# Nanobody recognition of a ribonuclease P protein

The target is the ribonuclease P protein component from Burkholderiaceae.

Target sequence: MRVAPKVAKDSQCNELKSARIQALLRTRSISSEAWAVYADSKERGNLDLGLAIAKKLAKRAVDRNRLKRAARELARKGSLGNFSELVVRLKQPVGRSTHGRLRNFEYQQLKAQLQGLIS

Starting nanobody (VHH), numbered sequentially along the chain: QVQLQESGGGLVQPGGSLRLSCAASGFTFSYFKMYWVRQAPEKGLEWVSTISHNGNEIYYKDSVKGRFTVSRDNAKNTLYLQMNSLKPEDAAQYYCAKASLGFPGDEFLPRLTFYRGQGTQVTVSS

Backbone model:
């Protein structure tokens, strides 16, 4: 059963609409152990960003929001070339050895992985 | 800084074999999907193969399926391409690549850019 990813709102980046997020999720991605990243080029000046951090993979809202904030910051600071649409999707559960809680060591590893895809 | 260094190219007769290696440094190799691409003279970059971070998902260009085998050794930070039954059309500069949306890199798949090494030449005598 598919659960639509929650799209986070951020005043620094334009928000991708849910239908466009779903369309991009059907295309090829670049990926790491924990992340998949989908990109497209459109004739737009600003970056449109979609964040697919499913509740089943990050059950605590505070953890999802922490990851969303990190992804927005990395996308804003990254050198994205000609891409103007980006979807960032979490691929694996967080907190597997910490009772479902995203602790700082794991958080830094997740940031490093994502930075390696979009910087 | 991402660094990739290919080796193992050379001159081979049709039907021969070569094994390419790619040494990776400057990033955590085991986190990332890796690619082999090639470029023949006066042609664009051509995708050859993709391997997932743990080696469990592998894809090939149709024309090399059954002849080429990609693998990786995450403990040695090394990517490999075993090329058997080589044909003249396989002659090219071969590159290993890591995908990124970053500014540097050549683009050979839609919407993506790639870091690559200096490449290693594969020549197949006719």
């Amino acid at each position: 059963m598919r659960v639509a990813p929650k799209v986070a709102k951020d005043s620094q980046c334009n928000e991708l609409k849910s239908a466009r997020i779903q369309a991009l999720l059907r295309t090829r991605s670049i990926s790491s152990e924990a992340w998949a990243v989908y990109a497209d080029s459109k004739e737009r000046g600003n970056l449109d960003l979609g964040l697919a951090i499913a509740k089943k993979l990050a059950k605590r809202a505070v953890d999802r929001n922490r990851l969303k904030r990190a992804a927005r910051e990395l996308a804003r600071k990254g050198s994205l070339g000609n891409f103007s649409e980006l979807v960032v999707r979490l691929k694996q559960p967080v907190g597997r050895s910490t009772h479902g809680r995203l602790r700082n060591f794991e958080y830094q590893q997740l940031k490093a992985q994502l930075q390696g895809l979009i910087s | 800084q991402v660094q990739l260094q290919e080796s193992g190219g050379g001159l081979v007769q049709p039907g021969g074999s070569l094994r390419l290696s790619c040494a990776a440094s400057g990033f955590t190799f085991s986190y990332f999907k890796m690619y082999w691409v090639r470029q023949a003279p006066e042609k664009g970059l051509e995708w050859v193969s993709t391997i997932s971070h743990n080696g469990n998902e592998i894809y090939y260009k149709d024309s090399v399926k059954g002849r080429f085998t990609v693998s990786r050794d995450n403990a040695k930070n090394t990517l490999y391409l075993q090329m058997n039954s080589l044909k003249p059309e396989d002659a090219a500069q071969y590159y290993c690549a890591k995908a990124s949306l970053g500014f540097p890199g050549d683009e050979f798949l839609p919407r993506l850019t790639f870091y690559r090494g200096q490449g290693t030449q594969v020549t197949v005598s006719s």

All structures and rankings here come from prediction, and no affinity has been measured.

Design 1. F32V+G102L ranks far lower than the starting nanobody. In CDR1, F32 rests against target S32, Q113, G116 and L117, while G102 in CDR3 grazes target S119. The mutant has no reliably predicted binding mode. Valine may leave the phenylalanine site underfilled, or leucine may crowd the loop.

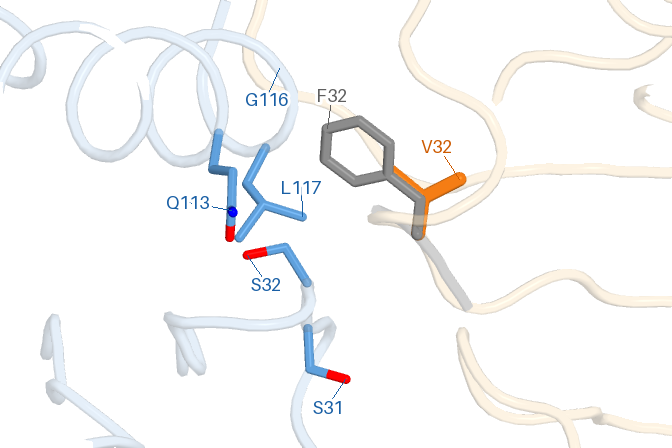
F32V overlaid on the earlier pose near target S32, Q113, G116 and L117, with the old side chain gray, the new one orange and target residues blue. Only one of the repeated predictions is pictured each time, with dashes for its possible hydrogen bonds; the text follows the consensus of the predictions, so the two can differ.

Design 2. The predicted effect of F32Q+L101F is strongly negative. L101 in CDR3 sits in a hydrophobic patch formed by target V37, A39, F83, L86 and I118. A rigid ring may fit there poorly, and glutamine brings a polar amide to the site F32 covers. Both explanations are tentative because the mutant's placement is uncertain.

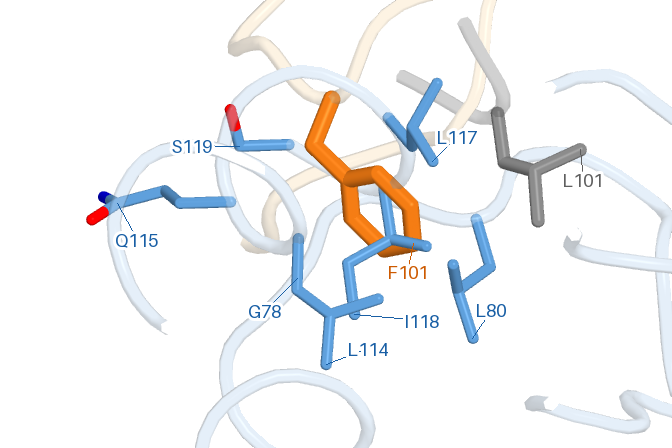
L101F superimposed on the earlier pose, with target L80, L117, I118 and S119.

Design 3. E107D leaves the ranking essentially unchanged. Neither acid makes a lasting target contact from this CDR3 position, so shortening the side chain seems to matter little. The starting nanobody remains the best design so far.

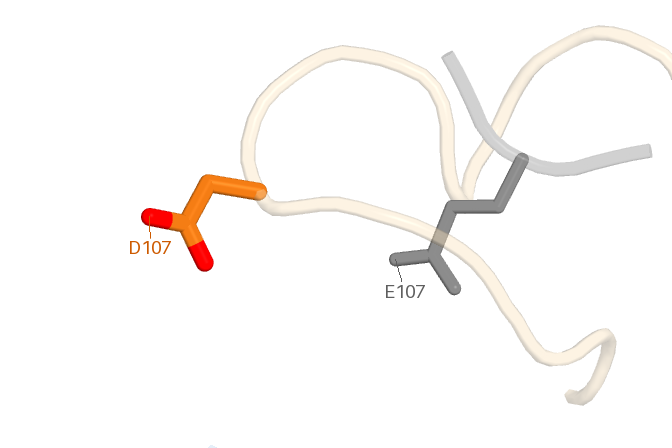
E107D, with the old binder overlaid on the new pose and no target residue close enough to draw.

Design 4. F32H+G102F is strongly disfavored by the calculation, and no dependable complex emerges. Histidine keeps a ring at binder position 32 but is smaller and more polar, perhaps a poorer partner for target L117. Phenylalanine at 102 also adds bulk and removes glycine's backbone freedom.

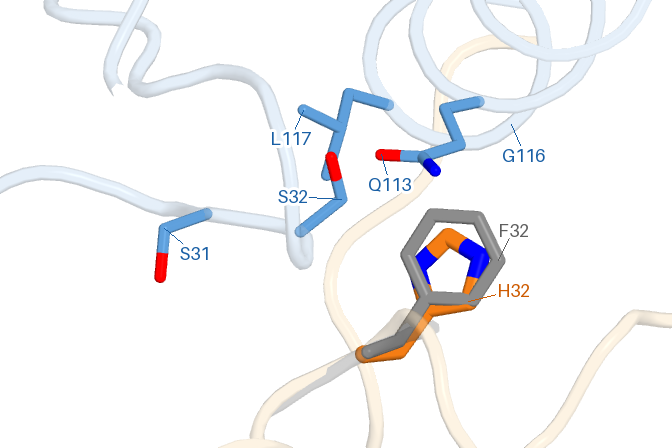
F32H placed on the earlier pose beside target S32, Q113, G116 and L117.

Design 5. With Y31K+L112K, predicted affinity falls sharply. Y31 in CDR1 lies against target Q113 and forms a backbone hydrogen bond with target E33, while L112 in CDR3 meets target I30. Charged lysines are plausibly poor substitutes for these packing groups, though the model cannot place the mutant with confidence.

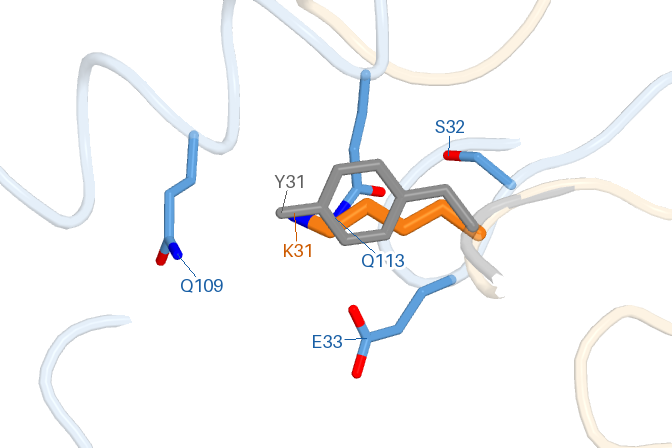
Y31K overlaid on the earlier pose, with target S32, E33, Q109 and Q113.

Design 6. Y35V ranks much lower. This CDR1 tyrosine only brushes target S29 and I30, yet the valine mutant has no settled binding mode. Direct contacts do not explain so large a loss; the ring may instead support the nanobody's own loops.

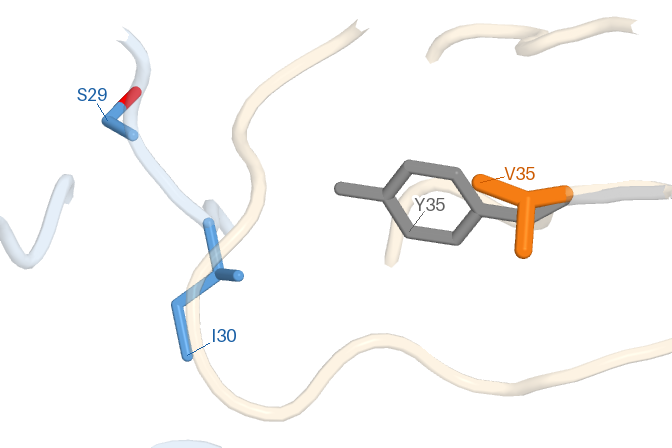
Y35V superimposed on the earlier pose near target S29 and I30.

Design 7. The calculation disfavors F32N+A99V. Asparagine removes the broad nonpolar face of binder F32, and valine adds a branch where A99 in CDR3 touches target I30. Without a trustworthy mutant structure, lost packing and added crowding both remain possible causes.

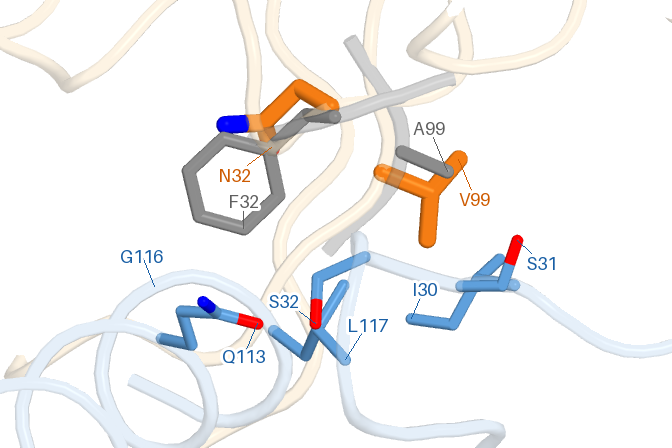
F32N+A99V placed on the earlier pose among target I30, S32, Q113 and L117.

Design 8. L101R+R111K has a large negative predicted effect, and the mutant's position is unresolved. Arginine at 101 would bring charge into the target's hydrophobic patch. Further along CDR3, R111 forms a salt bridge with target D40 and lies against target A39 and F83; lysine keeps the charge but may not reproduce that fit.

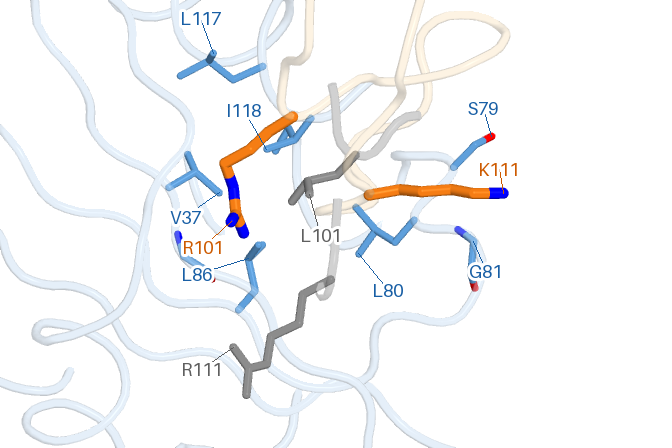
L101R+R111K overlaid on the earlier pose, with target V37, L80, L86, L117 and I118.

Design 9. Predicted affinity falls steeply for K98E+R111K. Binder K98 in CDR3 donates a hydrogen bond to the backbone of target G116, which glutamate's carboxylate cannot do. That loss may contribute, but R111 changes too, and the mutant complex is uncertain. The starting nanobody is still the best design so far.

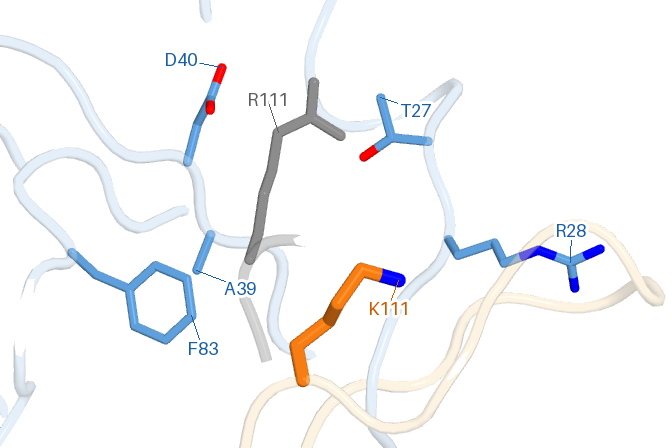
R111K superimposed on the earlier pose near target A39, D40 and F83.

Design 10. K33Y+R111N ranks far higher, and both mutations are carried forward. In CDR1, Y33 keeps the backbone hydrogen bond to target S31 and gives up lysine's bond to the S29 backbone. It now lies against target S31 and S32 and hydrogen-bonds to target K91, whose positive charge may suit a neutral neighbor better. N111 trades the salt bridge for hydrogen bonds to target D40 and the A39 backbone, and binder L109 gains contact with target R28. This design cannot apportion the gain between the mutations.

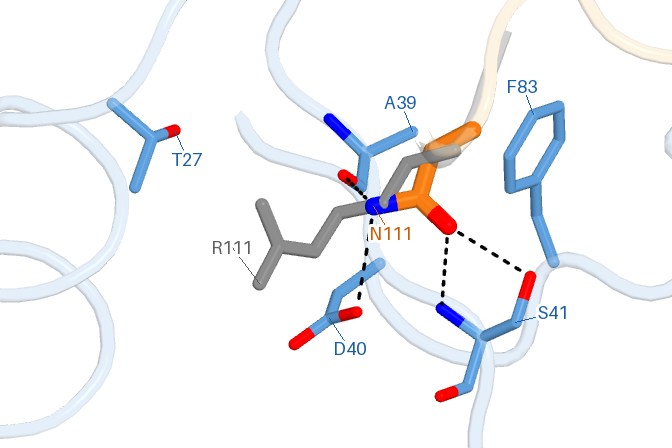
R111N with target A39, D40, S41 and F83.

Design 11. Predicted affinity rises with A99P, which joins the best design so far. Proline retains the contact with target I30 and also reaches target L117. Elsewhere, binder S100 gains a hydrogen bond to the side chain of target S119 and binder L112 meets target R28 and S29, although N111 leaves target F83. The ring plausibly adds nonpolar packing while steadying CDR3.

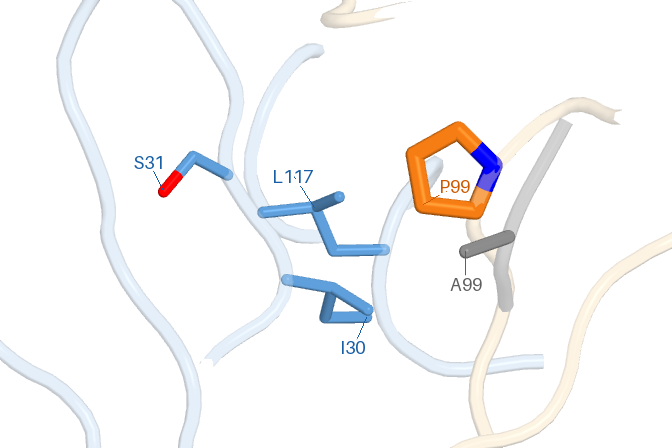
A99P beside target I30, S31 and L117.

Design 12. G102S+T113S ranks lower than the best design so far. S102 gains packing and a backbone-directed hydrogen bond at target S119, but S113, lacking threonine's methyl group, nearly loses touch with target F83. The hydrogen bonds from binder S100 to target S119 and binder N111 to target D40 also disappear. The new contacts apparently fail to repay these losses.

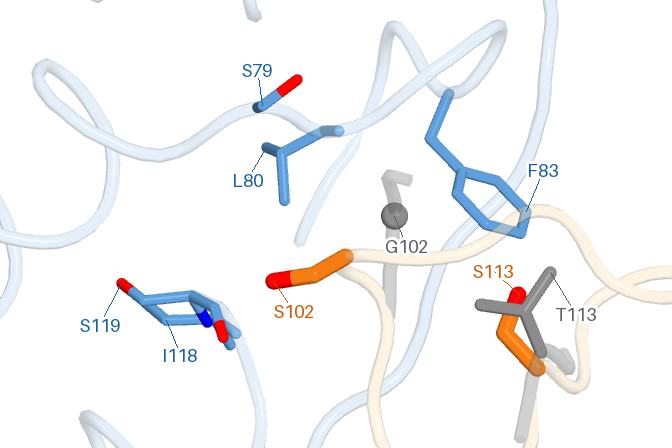
G102S+T113S with target S79, L80, F83 and S119.

Design 13. The predicted effect of P110E is negative. Proline in CDR3 only skims target R28, whereas glutamate packs against it, though without a salt bridge. Binder S100 loses its bond to target S119, suggesting that proline's restraint on the loop is worth more than the added contact.

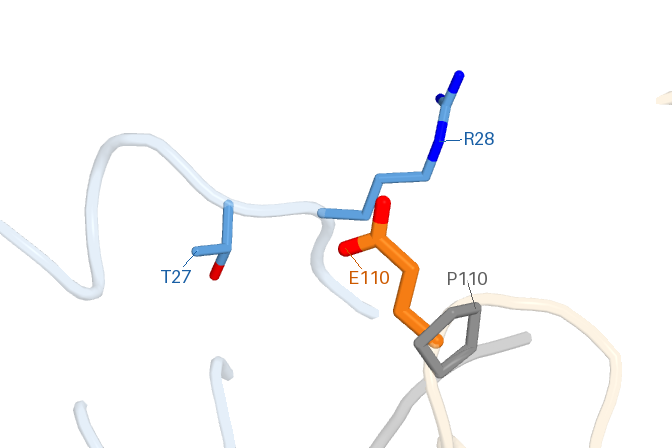
P110E near target T27 and R28.

Design 14. Y31T+P110Y is heavily disfavored by the calculation. T31 preserves the contacts with target E33 and Q113, and Y110 settles against target R28. However, the nanobody shifts: its L109 leaves R28, and its S100 and N111 lose their bonds to target S119 and D40. The cost may lie in this wider rearrangement, which either mutation could cause.

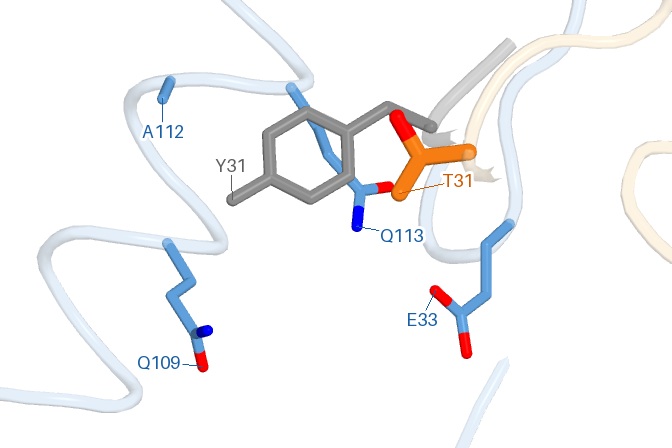
Y31T with target E33, Q109, A112 and Q113.

Design 15. Predicted affinity falls with the reversion N111R. Arginine touches target F83 but neither keeps asparagine's hydrogen bond to target D40 nor restores the salt bridge. Binder L109 leaves target R28, and binder S100 switches to the backbone of target S119. This single mutation supports a contribution from the compact amide, at least alongside Y33 and P99.

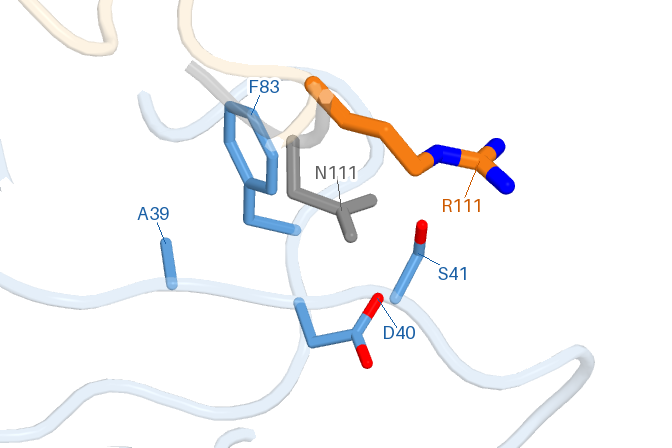
N111R beside target A39, D40, S41 and F83.

Design 16. G102D ranks far lower. Glycine lightly touches target S79, L80, F83 and S119, while aspartate holds no persistent contact, and binder S100 loses its bond to S119. A carboxylate may be unwelcome beside this partly hydrophobic surface, or the loop may need glycine's flexibility.

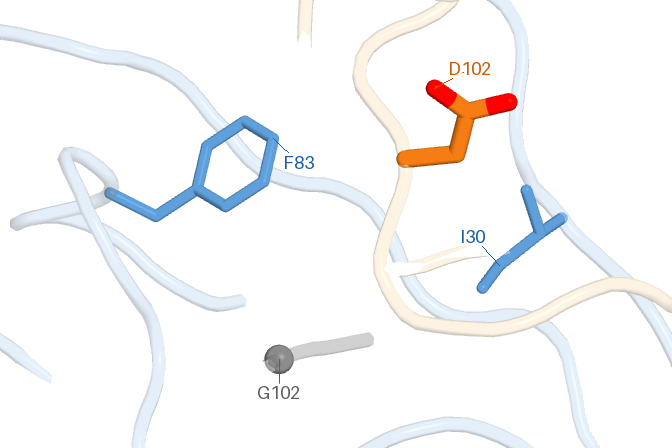
G102D, with the old binder overlaid on the new pose, near target I30 and F83.

Design 17. For Y33L+L109V, the predicted effect is strongly negative, and neither mutation is kept. Leucine cannot make tyrosine's hydrogen bond to target K91, and the shorter valine may not reach target R28. Either loss could matter, but the mutant's binding mode is too uncertain to tell.

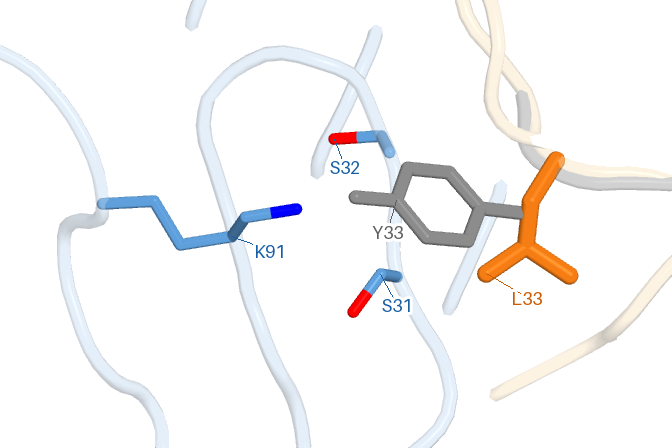
Y33L placed on the earlier pose with target S31, S32 and K91.

The best design overall is design 11, carrying K33Y+A99P+R111N. It ranks far higher than the starting nanobody, and its interface is predicted with confidence.

Final sequence: QVQLQESGGGLVQPGGSLRLSCAASGFTFSYFYMYWVRQAPEKGLEWVSTISHNGNEIYYKDSVKGRFTVSRDNAKNTLYLQMNSLKPEDAAQYYCAKPSLGFPGDEFLPNLTFYRGQGTQVTVSS

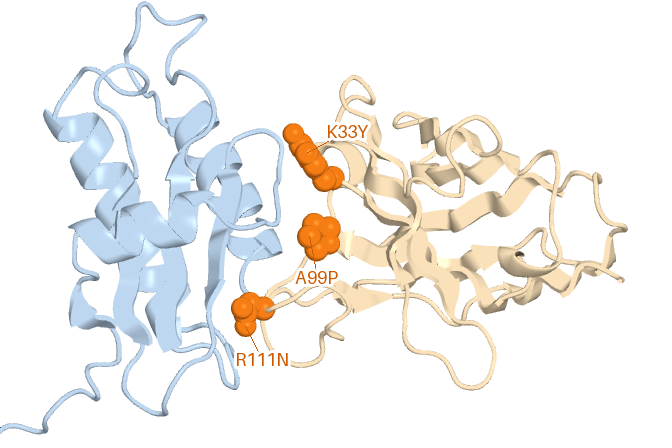
The final complex, with the target pale blue, the binder pale orange and the side chains that differ from the start as orange spheres.

The predictions favor a binder whose CDR1 pairs its backbone with target S31 and E33 and presents aromatic side chains at positions 31 to 33, with Y33 also bonding to target K91. These positions change only in double mutants, so their individual importance is inferred. Y35 is favored over valine despite its slight contact.

In CDR3, the favored arrangement places proline at 99 against target I30 and L117, and leucine at 101 against target I30, V37, A39 and F83. Binder L109, L112, T113 and F114 extend the packing across target R28 to I30 and F83. Hydrogen bonds border this core, from binder K98 to the target G116 backbone, S100 to target S119, and N111 to target D40.

The predictions argue against smaller or more polar replacements for binder F32, charge at L101 or L112, and replacing G102 or P110, although several of these warnings rest on paired mutations. Above all, they favor preserving the CDR3 network, since designs that gain a local contact while breaking its hydrogen bonds repeatedly rank lower.